User: The target is a catechol 2,3-dioxygenase-like lactoylglutathione lyase family enzyme.

Target sequence: MTATSEFTITGVDFVAVPARDFDASVRFYGEVLGLPFVKRWGSMPGAEFQAGNLTLAIMEPTAFGQEFQTHRLPIALQVDDVPAARAHLEAKGVRFVTDLIDSGSCHQAIFLDPAGNALDLHHRYAPVPS

Starting minibinder: NEARRLLFQLYAAAAAVKSERQHELAQQMARVFNRFVKAEGDDEEQEKLVKEFEKLVEEFEKSQ

Predicted complex (target, then binder):
């Protein structure tokens, strides 16, 4: 028989990422990180890039009269090979703020976007227990 | 557990880096964290590494 709740959260559609220099952030997410462009918010300083099932919405808070502030903790971005992805980003001028992090099951490496938001390259290399 | 606490402190430090000294300290914190994880099963070494990590956090907080 059917058991239902009044609602179900089915996912996360987007996370907003504040920009200090909108054009610099758009170039970073589109060209340096290579994320697919989704759309621009008309003439407003807001743009959307796709990261798997989730949209990163790049927007400039000061254009709306708000003070700029970075995220206080990193957003983890999935990659297949953290050392290889790090090397590609370093060749494009990205400076990493940590050495490789190894939890015993995952590799991670953290860098900052042009606005100072922390991003975390993340990959689980250990098998999931069956 | 301790690994998750240290990792969260490392995330917070990395996100707050502004100076060359802080950059160097964040890199050292990551290396100490990796050694802590590799020392699983050796409680004495892990306790030593927690102390080392916490000293780096204090140094990070004092630096500019």
């Amino acid at each position: 028989m059917t058991a239902t709740s009044e609602f179900t959260i089915t996912g996360v559609d987007f996370v907003a990422v504040p920009a200090r220099d909108f054009d610099a952030s758009v170039r970073f997410y589109g060209e340096v990180l290579g994320l697919p462009f989704v759309k621009r918010w008309g003439s407003m300083p807001g743009a959307e890039f796709q990261a798997g099932n989730l949209t990163l919405a790049i927007m400039e808070p000061t254009a709306f009269g708000q003070e700029f502030q970075t995220h206080r903790l990193p957003i983890a971005l999935q990659v297949d090979d953290v050392p290889a992805a790090r090397a590609h980003l370093e060749a494009k001028g990205v400076r990493f703020v940590t050495d490789l992090i190894d939890s015993g099951s995952c590799h991670q490496a953290i860098f900052l976007d042009p606005a100072g938001n922390a991003l975390d390259l993340h990959h689980r290399y250990a098998p999931v227990p069956s | 557990n301790e690994a998750r606490r240290l990792l969260f402190q490392l995330y917070a430090a990395a996100a707050a880096v502004k100076s060359e000294r802080q950059h160097e300290l964040a890199q050292q914190m990551a290396r100490v964290f990796n050694r802590f994880v590799k020392a699983e099963g050796d409680d004495e070494e892990q306790e030593k590494l927690v102390k080392e990590f916490e000293k780096l956090v204090e140094e990070f907080e004092k630096s500019q």

Every structure and binding effect here is computed, not measured.

The first step changes the binder's Glu20 to Arg and Ala30 to Phe, both in helix 2. What happens?

Model: Glu20 forms a salt bridge with target Arg95, and Ala30 grazes target Thr98, Asp99 and Ile101. Predicted affinity is much lower, and no reliable complex emerges. Arginine may repel Arg95, or phenylalanine may be too bulky.

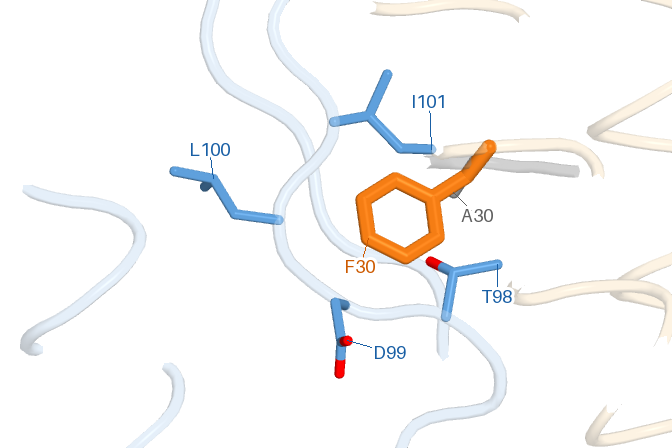
Ala30 to Phe beside Thr98, Asp99 and Ile101, with the old side chain gray, the new one orange and target residues blue. These views use one predicted model apiece and draw its polar contacts as dashes; a bond that most other predictions lack is treated as absent in the text.

User: What about Glu20 to Asp with Phe33 to Gln?

Model: Glu20 pairs with target Arg95, while Phe33, in helix 2, rests on target Ile101 and Ser103. The variant ranks worse, and its placement is uncertain. Aspartate keeps the charge but may fall short, and glutamine gives up a hydrophobic ring.

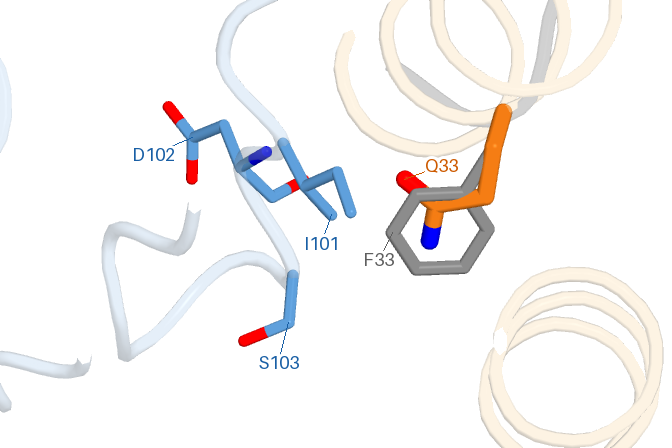
Phe33 to Gln, with target Ile101 and Ser103.

User: And Leu10 to Ala with Tyr11 to Phe, in helix 1?

Model: Leu10 contacts target Ile101. Tyr11 lies against target Pro74, Gln108 and Ile110 and hydrogen-bonds to Gln108. The pair is predicted to be strongly deleterious, with no dependable binding mode. Lost leucine packing or the missing tyrosine hydroxyl could be responsible.

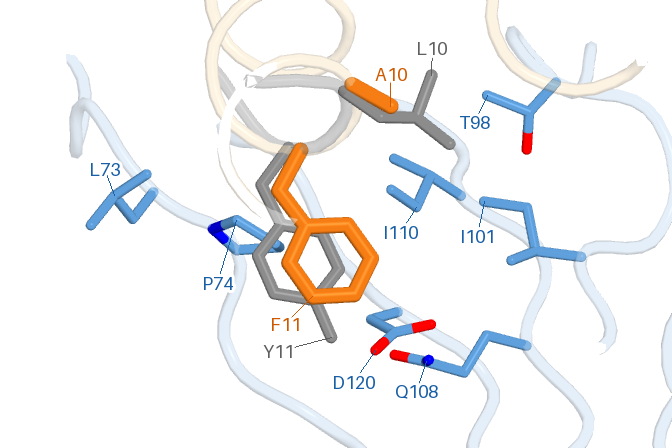
Leu10 to Ala and Tyr11 to Phe, with target Pro74, Ile101, Gln108 and Ile110.

User: How do Ala15 to Leu and Ala30 to Glu fare?

Model: Ala15, in helix 1, brushes target Arg72, Gly116 and Ala118, and Ala30 lies near target Asp99. This is expected to be a much weaker binder, without a settled position. Leucine may crowd the surface, and glutamate may repel Asp99.

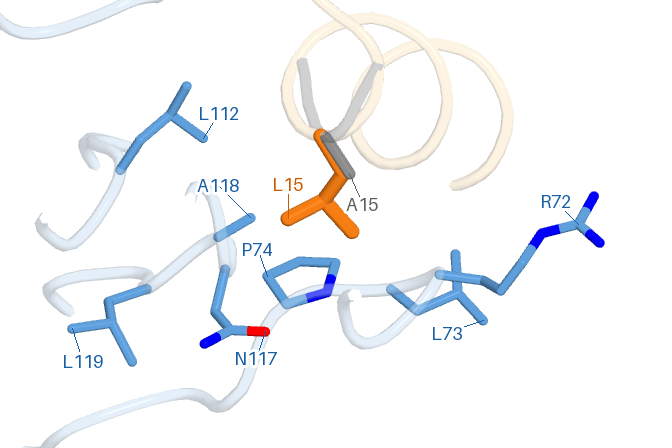
Ala15 to Leu, overlaid on the earlier design's pose, near target Arg72, Leu73 and Ala118.

User: Suppose we change Glu20 to Tyr and Phe33 to Leu.

Model: These residues supply the salt bridge to target Arg95 and the ring against target Ile101 and Ser103. The result ranks far worse and cannot be placed reliably. Losing either feature might explain it, and the starting sequence remains the working design.

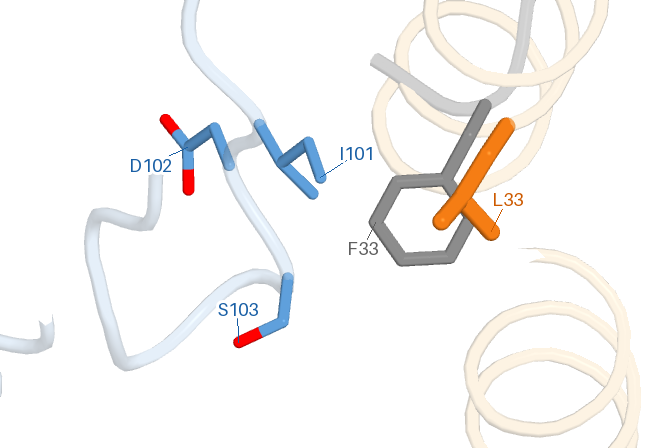
Phe33 to Leu, with target Ile101 and Ser103.

User: What about Gln27 to Tyr with Phe33 to Tyr?

Model: Gln27, in helix 2, leans on target Thr98, and Phe33 on target Ile101 and Ser103. Predicted affinity is higher, so this becomes the working design. Tyr27 hydrogen-bonds to target Arg86 and covers Val97, Thr98 and Asp99. Tyr33 keeps the old ring's partners, and binder Ala30 settles against Asp99. Tyr27's wider reach is a plausible cause, though neither change is tested alone.

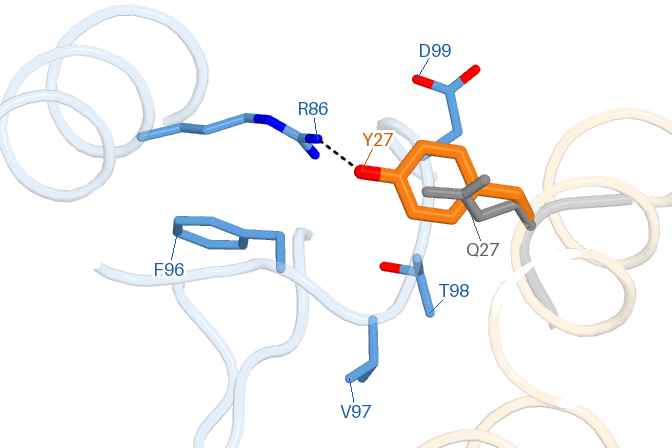
Gln27 to Tyr, with target Arg86, Val97, Thr98 and Asp99.

User: What does Ala15 to Leu do by itself?

Model: Ala15 now skims target Arg72, Leu112, Gly116 and Ala118. The change is computed to be highly unfavorable, leaving no trustworthy complex. This position probably lies too close to the target to fit leucine.

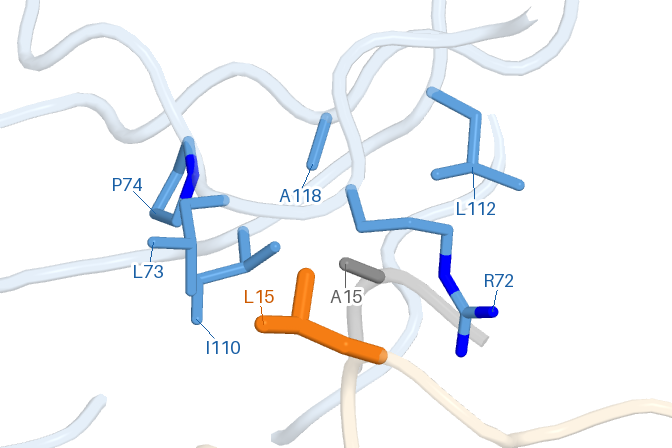
Ala15 to Leu, with target Arg72, Leu73, Leu112 and Ala118.

User: And Leu7 to Ile with Glu20 to Leu?

Model: Leu7, in helix 1, only just reaches target Ile101 and Gln108, while Glu20 holds target Arg95. Predicted affinity is lower. Ile7 packs against Ile101, but Leu20 finds no lasting partner, so the lost salt bridge may outweigh the added packing.

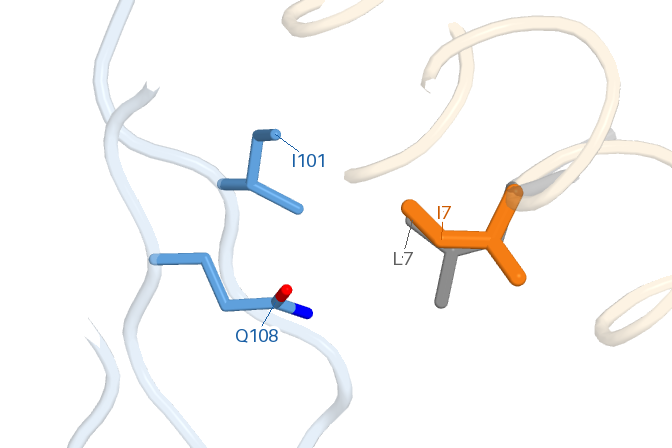
Leu7 to Ile, with target Ile101 and Gln108.

User: How about Ala26 to Met and Tyr33 to Leu?

Model: Ala26, in helix 2, grazes target Val97, and Tyr33 covers target Ile101 and Ser103. The variant is expected to be a weaker binder. Met26 merely brushes Val97 and Thr98, and Leu33 hardly reaches Ile101. Binder Leu7 gains packing on Ile101, but binder His23 loses its hydrogen bonds to target Arg95 and Phe96. A ring seems to suit position 33, although methionine may share the blame.

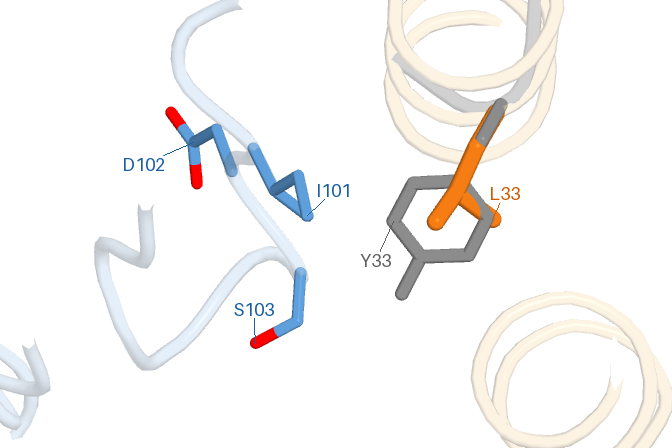
Tyr33 to Leu, with target Ile101 and Ser103.

User: What happens with His23 to Arg?

Model: His23, in helix 2, sits against target Arg95 and Val97, hydrogen-bonding to Arg95 and the Phe96 backbone. The change is predicted to be beneficial and joins the working design. Arg23 keeps the backbone bond and the packing on Arg95, and binder Asn34 gains contact with target Asp102. Since Arg23 also brings a like charge close to Arg95, the contacts do not readily explain the gain.

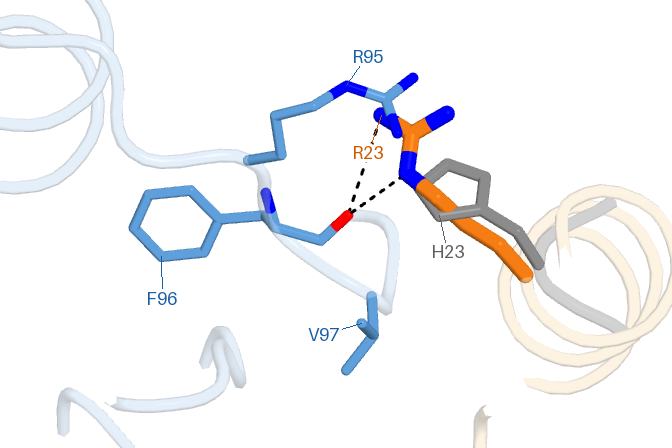
His23 to Arg, with target Arg95, Phe96 and Val97.

User: And Leu10 to Ala with Val37 to Thr?

Model: Leu10 rests on target Ile101, and Val37, in helix 2, on target Ser103. Predicted affinity is far lower, and the docking is unreliable. Both poorly ranked variants with Ala10 remove leucine's hydrophobic bulk, which casts suspicion there, but each carries another change.

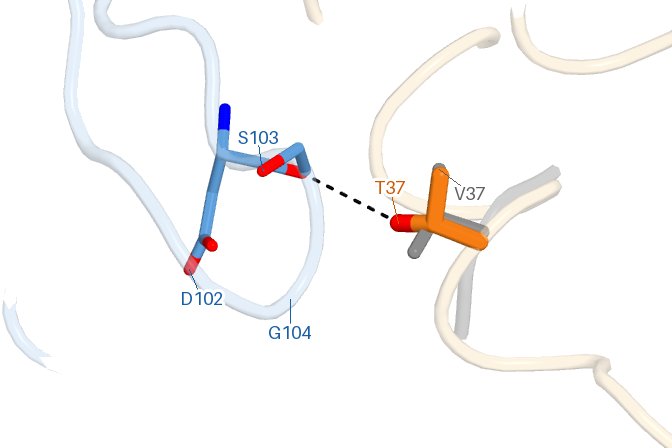
Val37 to Thr, with target Asp102, Ser103 and Gly104.

User: What about Tyr27 to Leu with Met29 to Leu?

Model: Tyr27 bonds to target Arg86 and spans Val97 through Asp99, while Met29, in helix 2, has no consistent target contact. The pair ranks worse. Leu27 keeps the packing but cannot form the hydrogen bond, and Leu29 also stays clear of the target. Other contacts shift, but the lost Arg86 bond is the likeliest cause.

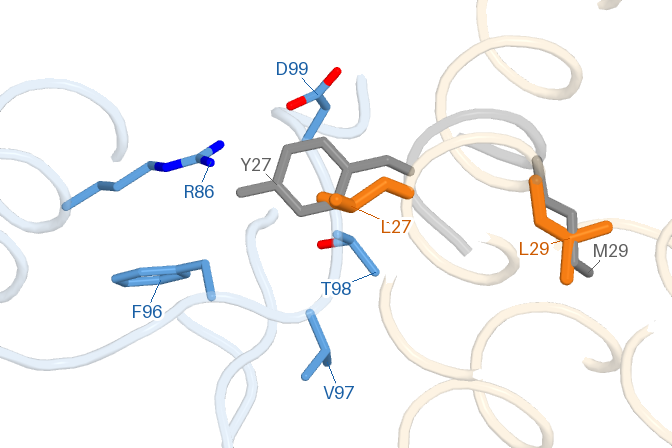
Tyr27 to Leu and Met29 to Leu, with target Arg86, Val97, Thr98 and Asp99.

User: How does Ala14 to Leu fare?

Model: Ala14, in helix 1, sits against target Ile110. The change is predicted to be strongly deleterious, and no convincing complex forms. Alanine probably fills the available space already, so leucine would push the helix away.

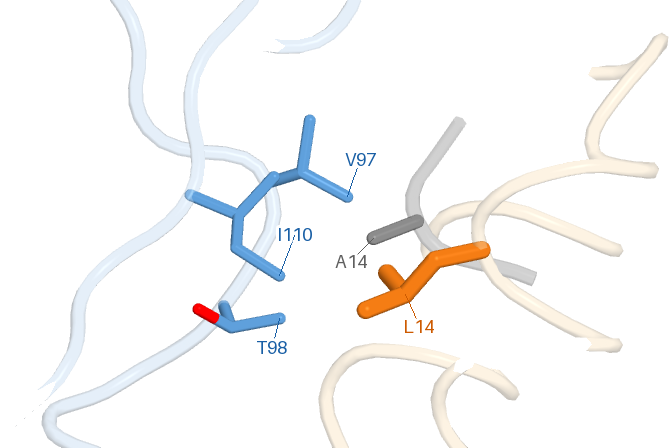
Ala14 to Leu, with target Val97, Thr98 and Ile110.

User: And Ala12 to Val?

Model: Ala12, also in helix 1, lightly touches target Arg72 and Leu73. The change is predicted to be neutral and is not kept. Val12 only grazes Leu73, suggesting an edge position where a little extra bulk hardly matters.

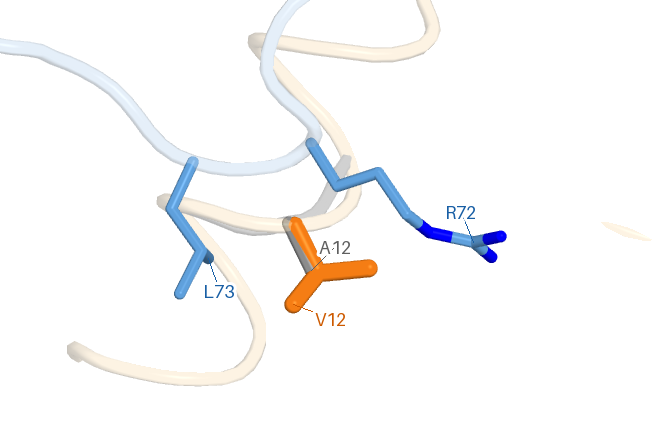
Ala12 to Val, with target Arg72 and Leu73.

User: What about Ala26 to Gly with Ala30 to Ser?

Model: Ala26 brushes target Val97 and Thr98, and Ala30 meets target Asp99. The pair is computed to be favorable, and both enter the working design. Ser30 hydrogen-bonds to the Asp99 backbone, while Gly26 stays in light contact. Binder Ala15, Arg23 and Tyr27 gain packing on target Leu73, Val97 and Phe96 respectively, though binder Asn34 loses its packing on Asp102. The new bond may help, or glycine may let the helix sit closer.

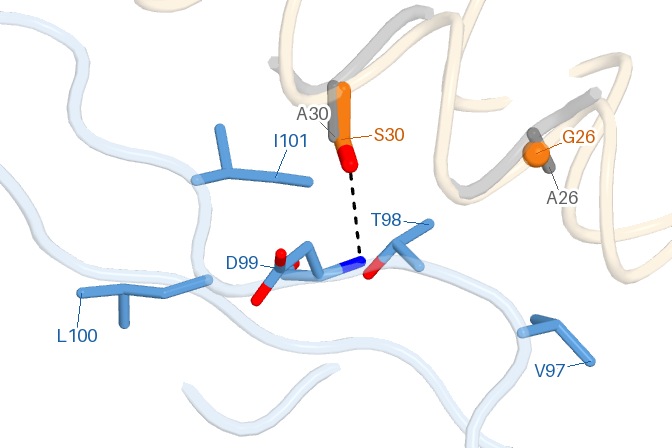
Ala26 to Gly and Ala30 to Ser, with target Val97, Thr98 and Asp99.

User: Suppose we change Val17 to Leu and Arg23 to Phe.

Model: Val17, in the loop between helices 1 and 2, contacts target Val97. Arg23 lies against target Arg95 and Val97 and bonds to the Phe96 backbone. The variant is expected to be a much weaker binder. Both replacements keep their packing, but the backbone bond disappears and binder Tyr27 slips off Phe96. Phenylalanine's inability to donate that bond may matter, though Leu17 could contribute.

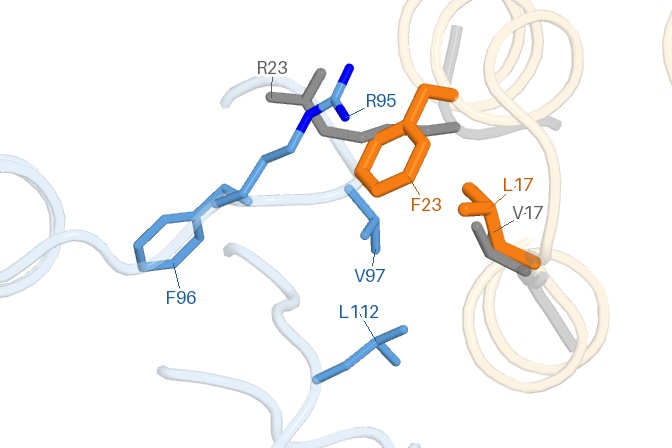
Val17 to Leu and Arg23 to Phe, with target Arg95, Phe96 and Val97.

User: And Leu10 to Asn with Val37 to Met?

Model: Leu10 lies on target Ile101, and Val37 on target Ser103. The variant ranks far worse. Asn10 only skims Thr98 and Ile101, while Met37 still reaches Ser103. Binder Ser30 picks up Ile101, and binder Ala15 leaves target Leu73. Weaker hydrophobic packing at position 10 is the likely cost, consistent with the alanine variants.

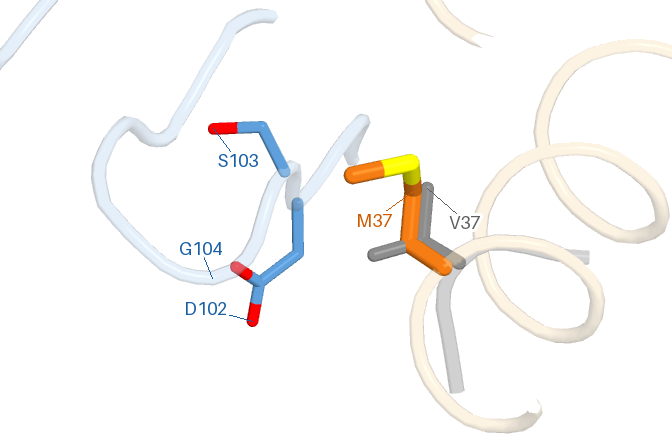
Val37 to Met, with target Asp102, Ser103 and Gly104.

User: Which design is best overall, and what does this target want?

Model: The best carries His23 to Arg, Ala26 to Gly, Gln27 to Tyr, Ala30 to Ser and Phe33 to Tyr. Its predicted affinity is much higher than the starting design's, and its interface is modelled with confidence.

Final sequence: NEARRLLFQLYAAAAAVKSERQRELGYQMSRVYNRFVKAEGDDEEQEKLVKEFEKLVEEFEKSQ

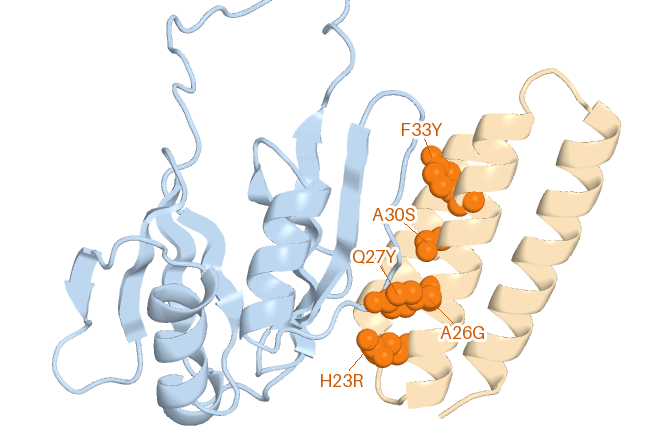
The whole final complex, with the target pale blue, the binder pale orange and the side chains that differ from the start as orange spheres.

On and just after binder helix 1, the predictions favor Leu10 against target Ile101, Tyr11 bonding to target Gln108, small residues at 14 and 15, and Val17 on target Val97.

On helix 2, they favor Glu20 paired with target Arg95, Arg23 bonding to the target's Phe96 backbone, and Tyr27 reaching target Arg86. Small residues suit 26 and 30, with Ser30 bonding to the target's Asp99 backbone, and an aromatic ring suits 33, over target Ile101 and Ser103. Binder Arg31 keeps its salt bridge to Asp99 and Asn34 its backbone bonds to target Leu100 and Asp102, though neither is varied. Val37 stays against Ser103.

The clearest thing to avoid is leucine-sized bulk at 14 or 15. With less certainty, because the changes come in pairs, the predictions also disfavor a small or polar residue at 10, replacing Glu20, a large or acidic residue at 30, and losing the hydrogen bonds at 11, 23 and 27 or the ring at 33.